# Side-chain replacements in an antibody Fv against a Pseudomonas japonica DUF4926 protein

Target, a DUF4926 domain-containing protein from Pseudomonas japonica: MFKEYDVVVAVNSLSDQVFPGCTGVVLLCLDSDHYEVEFVDGDGESLEVLTVSEAALELKEDSGQS

Starting antibody Fv, heavy-chain and light-chain variable domains: VH: EVQLVESGGGLVQPGGSLRLSCAASGFSISKYAIHWVRQAPGKGLEWVAYIDLFIDSASYADSVKGRFTISADTSKNTAYLQMNSLRAEDTAVYYCARVGKGKGFAYDYWGQGTLVTVSS VL: DIQMTQSPSSLSASVGDRVTITCRASQSIESWLAWYQQKPGKAPKLLIYSATTLQSGVPSRFSGSRSGTDFTLTISSLQPEDFATYYCQQSWQLPFTFGQGTKVEIK

Predicted complex (target, then binder):
């Protein structure tokens, strides 16, 4: 279960711009197991904001929120 | 014209090291992921590693993790695969390939390959 | 890891034959599948990406299709230059994995 501002990594291909290994930040935790995630490039510039399932993500960095 | 040229292959004894180069032209390695894929003689294709400078990410196959290191030098538009602690099962032709944009992450361009032979 | 199972492992065919090669994924990969052609001593060449889309410069006799986790490469009328080994590859998740290959030989 991810929290807002967790840093995550896509584990599946999610779009033409977001592939396995792409870093994103959780913006919103939606109802069940879905999240709005902003995926970024190496400079932190936004690539795409996607709604994705928990199964398509892996935690890279805990936000520190509780 | 997009081109990838591998070099640095050769004969090496088990436990030895080699560094492979993948020189790219016609595109910037700062914008496209470079993958290494190998093919043992008479066998199929096996993914080895990637580096993607655009998203600042790299990853390795379990069979090479801890022994191989991928890197890149954007000033030379070249990716590198440092191979340490080589084993007989690492014997293969090593290809570098570019991931095409908008192509389902398929490899749209490949180098000619460089042969690595690990033998006593 | 996702296993990609190709069949057949080899086949013999004549010029003009219709050739079908099948690749099955061990789990859903949606349409994140590519087909490559490889001739002896050469690097693989991309034929089809996203399961069904023909790469630029590839002849229209090549086509790809998907039914669930089963993927098919079809050559509608085999030409002399099509005798090669064909590989499928999933790009759904790492490690990207390839089928074992299908060698298409002259009969």

The site on the target consisted mostly of loop residues (Val11 to Asp16, Val18 to Pro20, Asp41 and Gly42), with Gly21, Cys22 and Leu47 in strands. In the starting design, heavy-chain CDR-H2 lay against target Phe19, Gly21, Cys22, Asp41, Gly42 and Leu47, while CDR-H3 covered part of the stretch from Ser13 to Phe19. The light chain met target Asn12, Ser13, Ser15 and Pro20.

All structures and binding effects described here were predicted by computer, and none was measured. Residues are numbered sequentially along each chain, not by an antibody numbering scheme. Each variant was built on and compared with the baseline, the best design up to that point.

## Heavy-chain D52L/G102D

The heavy-chain pair D52L/G102D underperformed in silico and was dropped. In the baseline, Asp52 of CDR-H2 rested against target Phe19, and Gly102 of CDR-H3 grazed target Asp16. The variant could not be placed reliably on the target, so its contacts are unknown. A new carboxylate near Asp16 may have been repelled, or the loop may have needed glycine's flexibility, but the leucine could equally have been responsible.

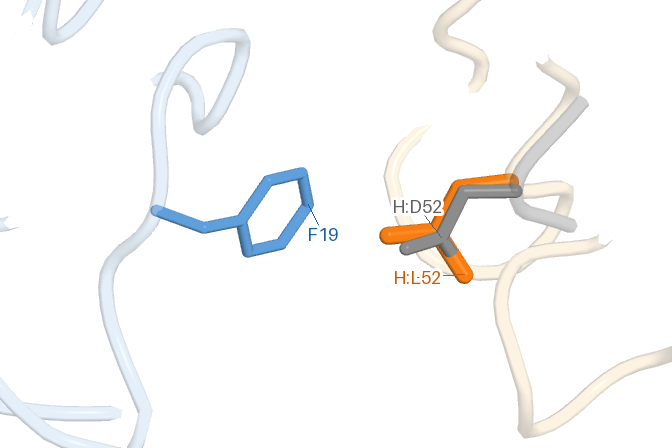
Heavy-chain D52L beside target Phe19, with the old side chain in gray, the new one in orange and the target in blue. Here and below, any dashes link polar atoms that lie close in one sampled model; the text goes by what most predictions agree on, which may be fewer bonds.

## Heavy-chain F54K/S57T and light-chain L94I

Combining heavy-chain F54K/S57T with light-chain L94I was predicted to be neutral, and the baseline stayed. Lys54 gave up the phenyl ring's contacts with target Asp41 and Leu47 but kept the main-chain hydrogen bond to Gly42. Thr57 leaned on target Gly21 instead of hydrogen bonding to its backbone, and Ile94 met target Pro20 as leucine had. The lost contacts apparently mattered little, although opposing effects could have cancelled.

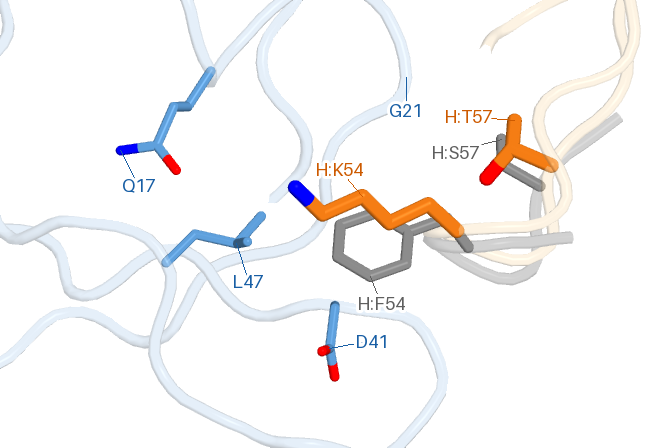
Heavy-chain F54K/S57T with target Gln17, Gly21, Asp41 and Leu47.

## Heavy-chain F54L

With heavy-chain F54L alone, predicted affinity was about the same, so phenylalanine remained. The smaller leucine no longer engaged target Asp41 or Leu47, yet the backbone hydrogen bond to Gly42 survived. This single replacement suggested that the aromatic ring was dispensable.

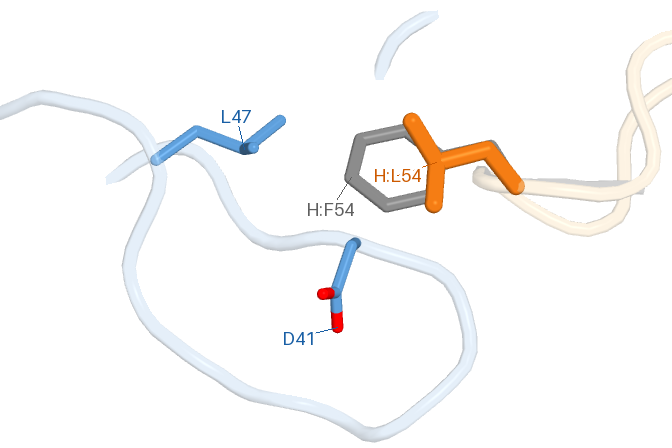
Heavy-chain F54L with target Asp41 and Leu47.

## Heavy-chain D56P/S57Q

Heavy-chain D56P/S57Q was predicted to be tolerated, without displacing the baseline. Pro56 only brushed target Gly42, like the aspartate before it. Gln57 traded serine's hydrogen bond to the Gly21 backbone for simple contact, and neighboring heavy-chain Ile55 gained a main-chain hydrogen bond with Gly42. CDR-H2 thus seemed able to accommodate a rigid proline and shift its hydrogen bonds at no net cost.

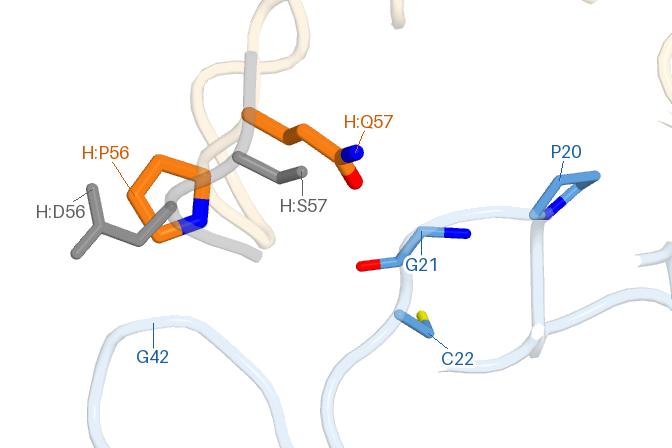
Heavy-chain D56P/S57Q with target Pro20, Gly21, Cys22 and Gly42.

## Light-chain S91A

Light-chain S91A left the Fv about as likely to bind, by the model, and was not kept. This CDR-L3 residue hydrogen bonded to target Ser13 through its own backbone, which alanine did just as serine had. The hydroxyl therefore appeared to contribute little.

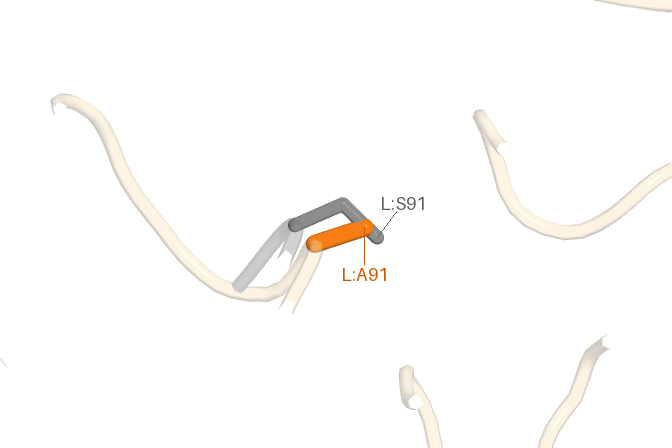
Light-chain S91A, with no target residue near enough to be drawn.

## Light-chain W92R

For light-chain W92R the prediction was again neutral, and the baseline held. Trp92 had lain against target Asn12 and Ser13. Arg92 kept the Asn12 contact and the main-chain hydrogen bond with Ser13, but lost the close fit against that serine. It also formed a hydrogen bond to Asn12 while light-chain Gln93 lost its own, so one polar partner may simply have substituted for another.

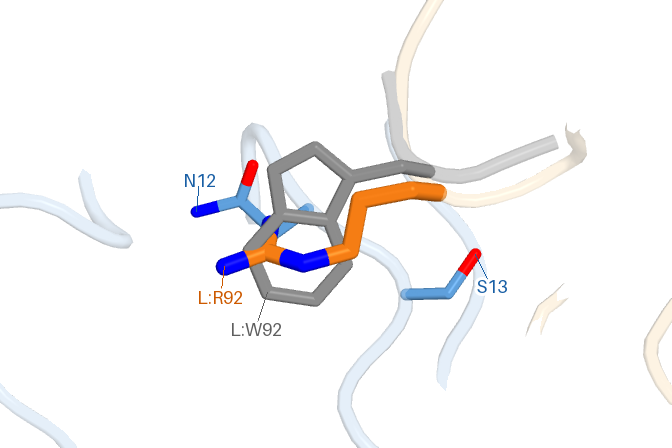
Light-chain W92R with target Asn12 and Ser13.

## Heavy-chain Y50W

Heavy-chain Y50W was predicted to be severely damaging and was discarded. Tyr50 of CDR-H2 had made only glancing contact with target Pro20 and Gly21, and with tryptophan there was no dependable model of the complex. The wider indole may not have fitted, or the tyrosine hydroxyl may have been needed. A light contact evidently did not guarantee room for a larger residue.

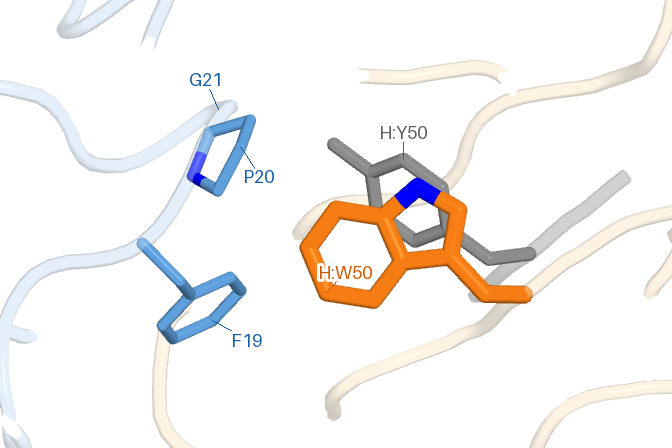
Heavy-chain Y50W with target Phe19, Pro20 and Gly21.

## Light-chain L94F

Predicted affinity hardly moved with light-chain L94F, and leucine stayed. Both side chains sat against target Pro20. Aromatic rings often stack well on proline, but here leucine seemed to supply enough nonpolar surface already.

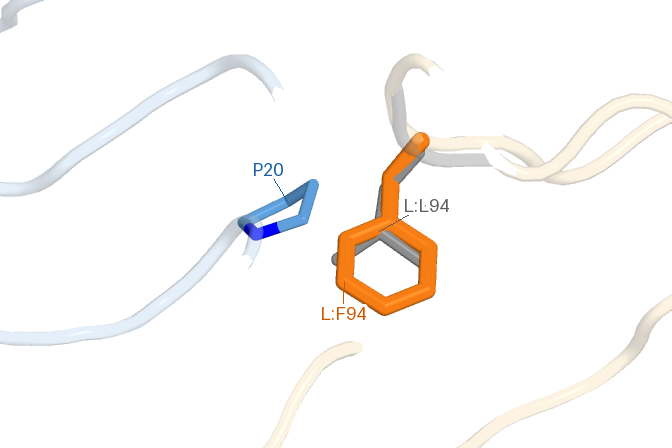
Light-chain L94F with target Pro20.

## Heavy-chain D56V

The heavy-chain replacement D56V performed on a par with the baseline in silico and was not adopted. Valine made fuller contact with target Gly42 than aspartate had. Since neither this contact nor the removal of the charge shifted the outcome, position 56 looked peripheral.

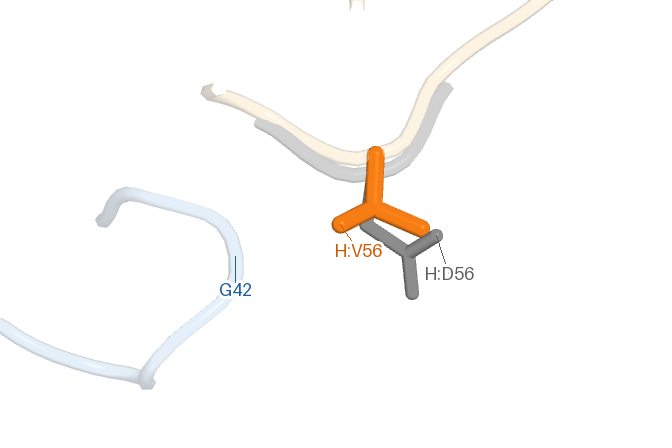
Heavy-chain D56V with target Gly42.

## Heavy-chain S57A

Heavy-chain S57A was predicted to be beneficial and became the new baseline. Alanine could not make serine's hydrogen bond to the backbone of target Gly21 and only skimmed that residue, while heavy-chain His35 came into contact with target Phe19. The smaller side chain may have let the heavy chain settle better around Phe19. That would fit the lack of gain in the variants carrying threonine or glutamine, which also lost the bond but were bulkier.

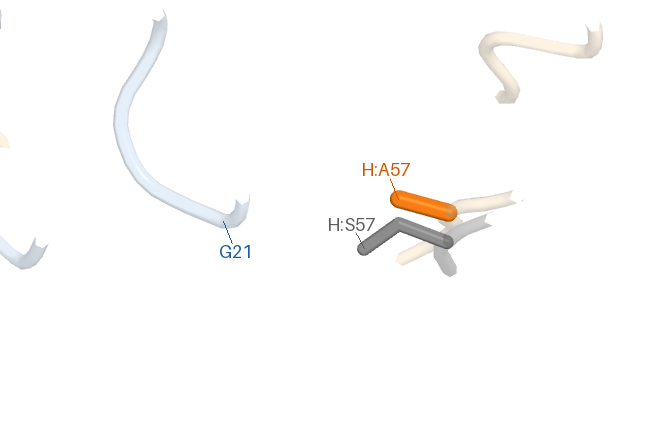
Heavy-chain S57A with target Gly21.

## Heavy-chain F105H

Predicted affinity was higher with heavy-chain F105H, which was carried forward alongside S57A. Phe105 of CDR-H3 had lain against target Ser13, Ser15, Asp16, Val18 and Phe19 with no means of hydrogen bonding through its ring. His105 stayed against Ser13 and Phe19 and formed hydrogen bonds to Ser13 and to the backbone of Ser15 and Asp16. A compact ring with polar nitrogens probably suited this loop because it could satisfy exposed main-chain groups while still meeting Phe19.

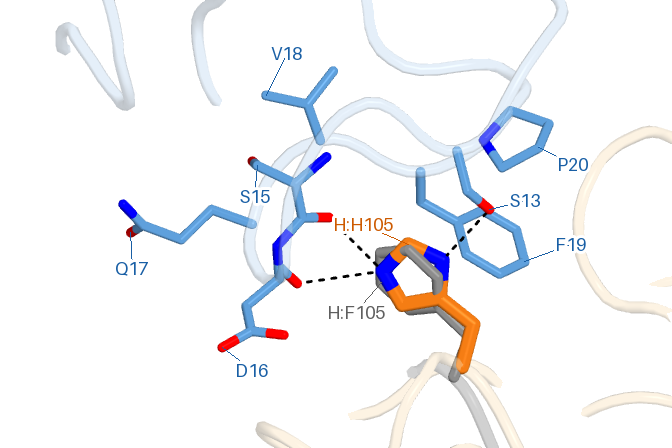
Heavy-chain F105H with target Ser13, Ser15, Asp16, Gln17, Val18, Phe19 and Pro20.

## Heavy-chain H105Y

At the same position, heavy-chain H105Y underperformed by a wide margin in silico, so histidine was retained. Tyr105 lost the hydrogen bond to target Ser13, but it contacted Ser13, Ser15, Asp16 and Phe19 and hydrogen bonded to the backbone from Ser15 through Val18. These ample contacts did not explain the result. Because phenylalanine had been accommodated, the extra reach of the hydroxyl may have strained the fit.

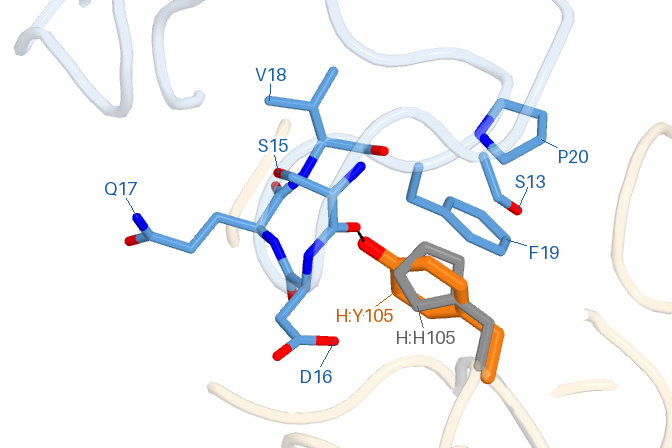
Heavy-chain H105Y with target Ser13, Ser15, Asp16, Gln17, Val18, Phe19 and Pro20.

## Light-chain W92Q

Light-chain W92Q made the Fv less likely to bind, by the model, and the baseline was unchanged. Gln92 preserved tryptophan's contact with target Asn12 and its main-chain bond with Ser13, so the differences lay elsewhere. Heavy-chain His105 lost its hold on Ser13 and exchanged its hydrogen bond to the Asp16 backbone for plain contact, while light-chain Trp32 gained a bond to the Ser13 backbone. In this setting, the rearrangement around Ser13 may have cost more than it returned.

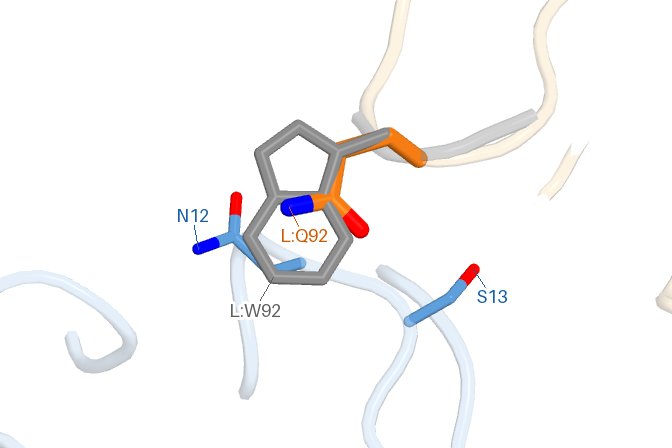
Light-chain W92Q with target Asn12 and Ser13.

## Heavy-chain F54K and light-chain L94Y

Together, heavy-chain F54K and light-chain L94Y outperformed the baseline in silico, and both were carried forward. Lys54 again shed the contacts with target Asp41 and Leu47 while keeping the backbone bond to Gly42. Tyr94 took leucine's place against target Pro20, and heavy-chain Tyr50 lost a hydrogen bond it had by then formed to the Pro20 backbone.

The contacts offered no clear reason for the gain. Lysine's positive charge might complement this acidic target, but no salt bridge appeared, and the earlier variant containing F54K had been neutral. Neither replacement could be credited alone.

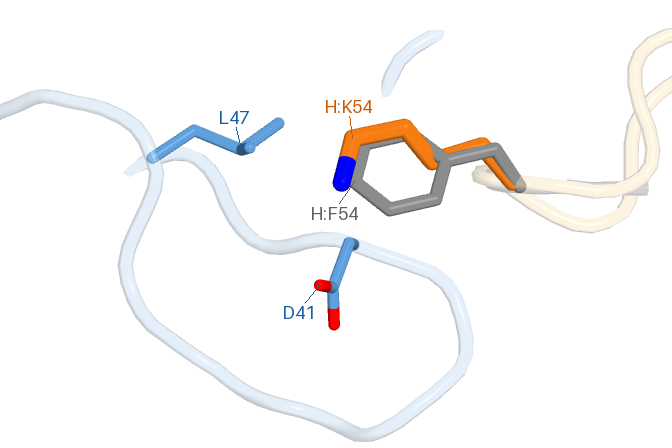
Heavy-chain F54K with target Asp41 and Leu47.

## Heavy-chain I55V and light-chain W92Q/Y94L

Heavy-chain I55V with light-chain W92Q/Y94L was predicted to be advantageous, and this variant became the baseline. Ile55 had by then been touching only target Cys22, whereas the shorter Val55 met both Cys22 and Phe19. Gln92 kept the contacts with target Asn12 and Ser13, and the restored Leu94 still lay against Pro20.

Nearby, heavy-chain Tyr50 and Asp52 came against Phe19, and Tyr50 recovered its bond to the Pro20 backbone. Heavy-chain Val99 lost contact with Phe19, and His105 again let go of Ser13. A closer fit of CDR-H2 around Phe19 may have outweighed those losses, though the three replacements were not separated. W92Q, predicted to be deleterious alone, was at least acceptable in this company.

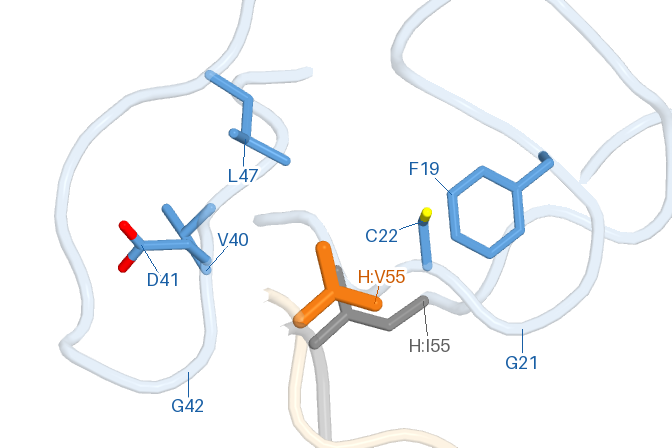
Heavy-chain I55V with target Phe19, Gly21, Cys22, Val40, Asp41, Gly42 and Leu47.

## Light-chain S91D

Light-chain S91D lowered predicted affinity and was set aside. Asp91 kept the backbone hydrogen bond to target Ser13, and light-chain Gln92 even gained one, so the contacts did not account for the decline. Given that alanine had been tolerated, a larger, charged group may have been costly to bury beside the interface.

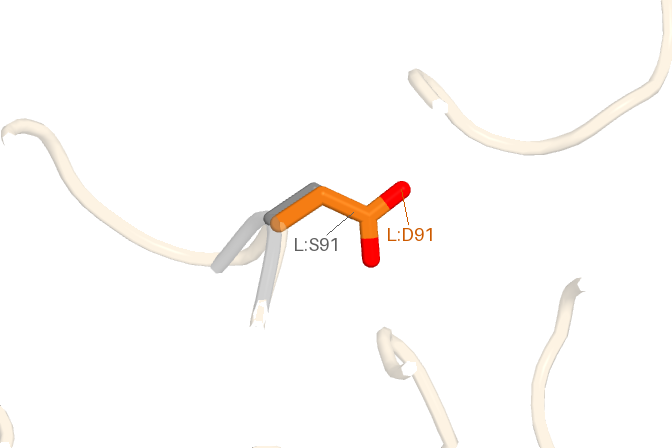
Light-chain S91D, with no target residue lying close enough to appear.

## The final design

The best design overall carried heavy-chain F54K/I55V/S57A/F105H and light-chain W92Q, with light-chain position 94 back at its original leucine. It far outperformed the starting Fv in silico, and its interface was predicted with confidence.

Final sequence: VH: EVQLVESGGGLVQPGGSLRLSCAASGFSISKYAIHWVRQAPGKGLEWVAYIDLKVDAASYADSVKGRFTISADTSKNTAYLQMNSLRAEDTAVYYCARVGKGKGHAYDYWGQGTLVTVSS VL: DIQMTQSPSSLSASVGDRVTITCRASQSIESWLAWYQQKPGKAPKLLIYSATTLQSGVPSRFSGSRSGTDFTLTISSLQPEDFATYYCQQSQQLPFTFGQGTKVEIK

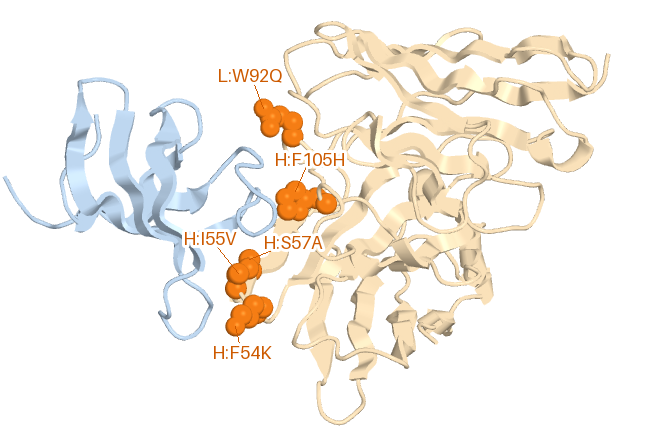
The whole final complex, with the target in pale blue, the Fv in pale orange and the side chains that differ from the start as orange spheres.

## What this target wants from a binder

The predictions favored a close fit around target Phe19 and Pro20. Heavy-chain Tyr50, Asp52, Val55 and His105 surrounded Phe19, while light-chain Leu94 and Phe96 met Pro20. They also favored a compact, hydrogen-bonding ring at heavy-chain 105, facing the Ser15 and Asp16 loop, and a small alanine at heavy-chain 57. Heavy-chain 55 was served by a modest hydrophobic residue, and light-chain 94 accepted aliphatic or aromatic ones.

Other positions held the target through their main chains: heavy-chain 54 at Gly42, and light-chain 91 and 92 at Ser13. Position 54 needed no ring, 91 suited a small uncharged residue, and the choice at 92 depended on the other replacements present. Light-chain Trp32 and Gln93 completed the contacts with target Asn12, Ser13 and Ser15.

The predictions argued most strongly against tryptophan at heavy-chain 50 and tyrosine at heavy-chain 105, and also against aspartate at light-chain 91 and the heavy-chain pair D52L/G102D. Well-fitting side chains were favored over extra bulk, and added hydrogen bonds did not by themselves signal higher predicted affinity.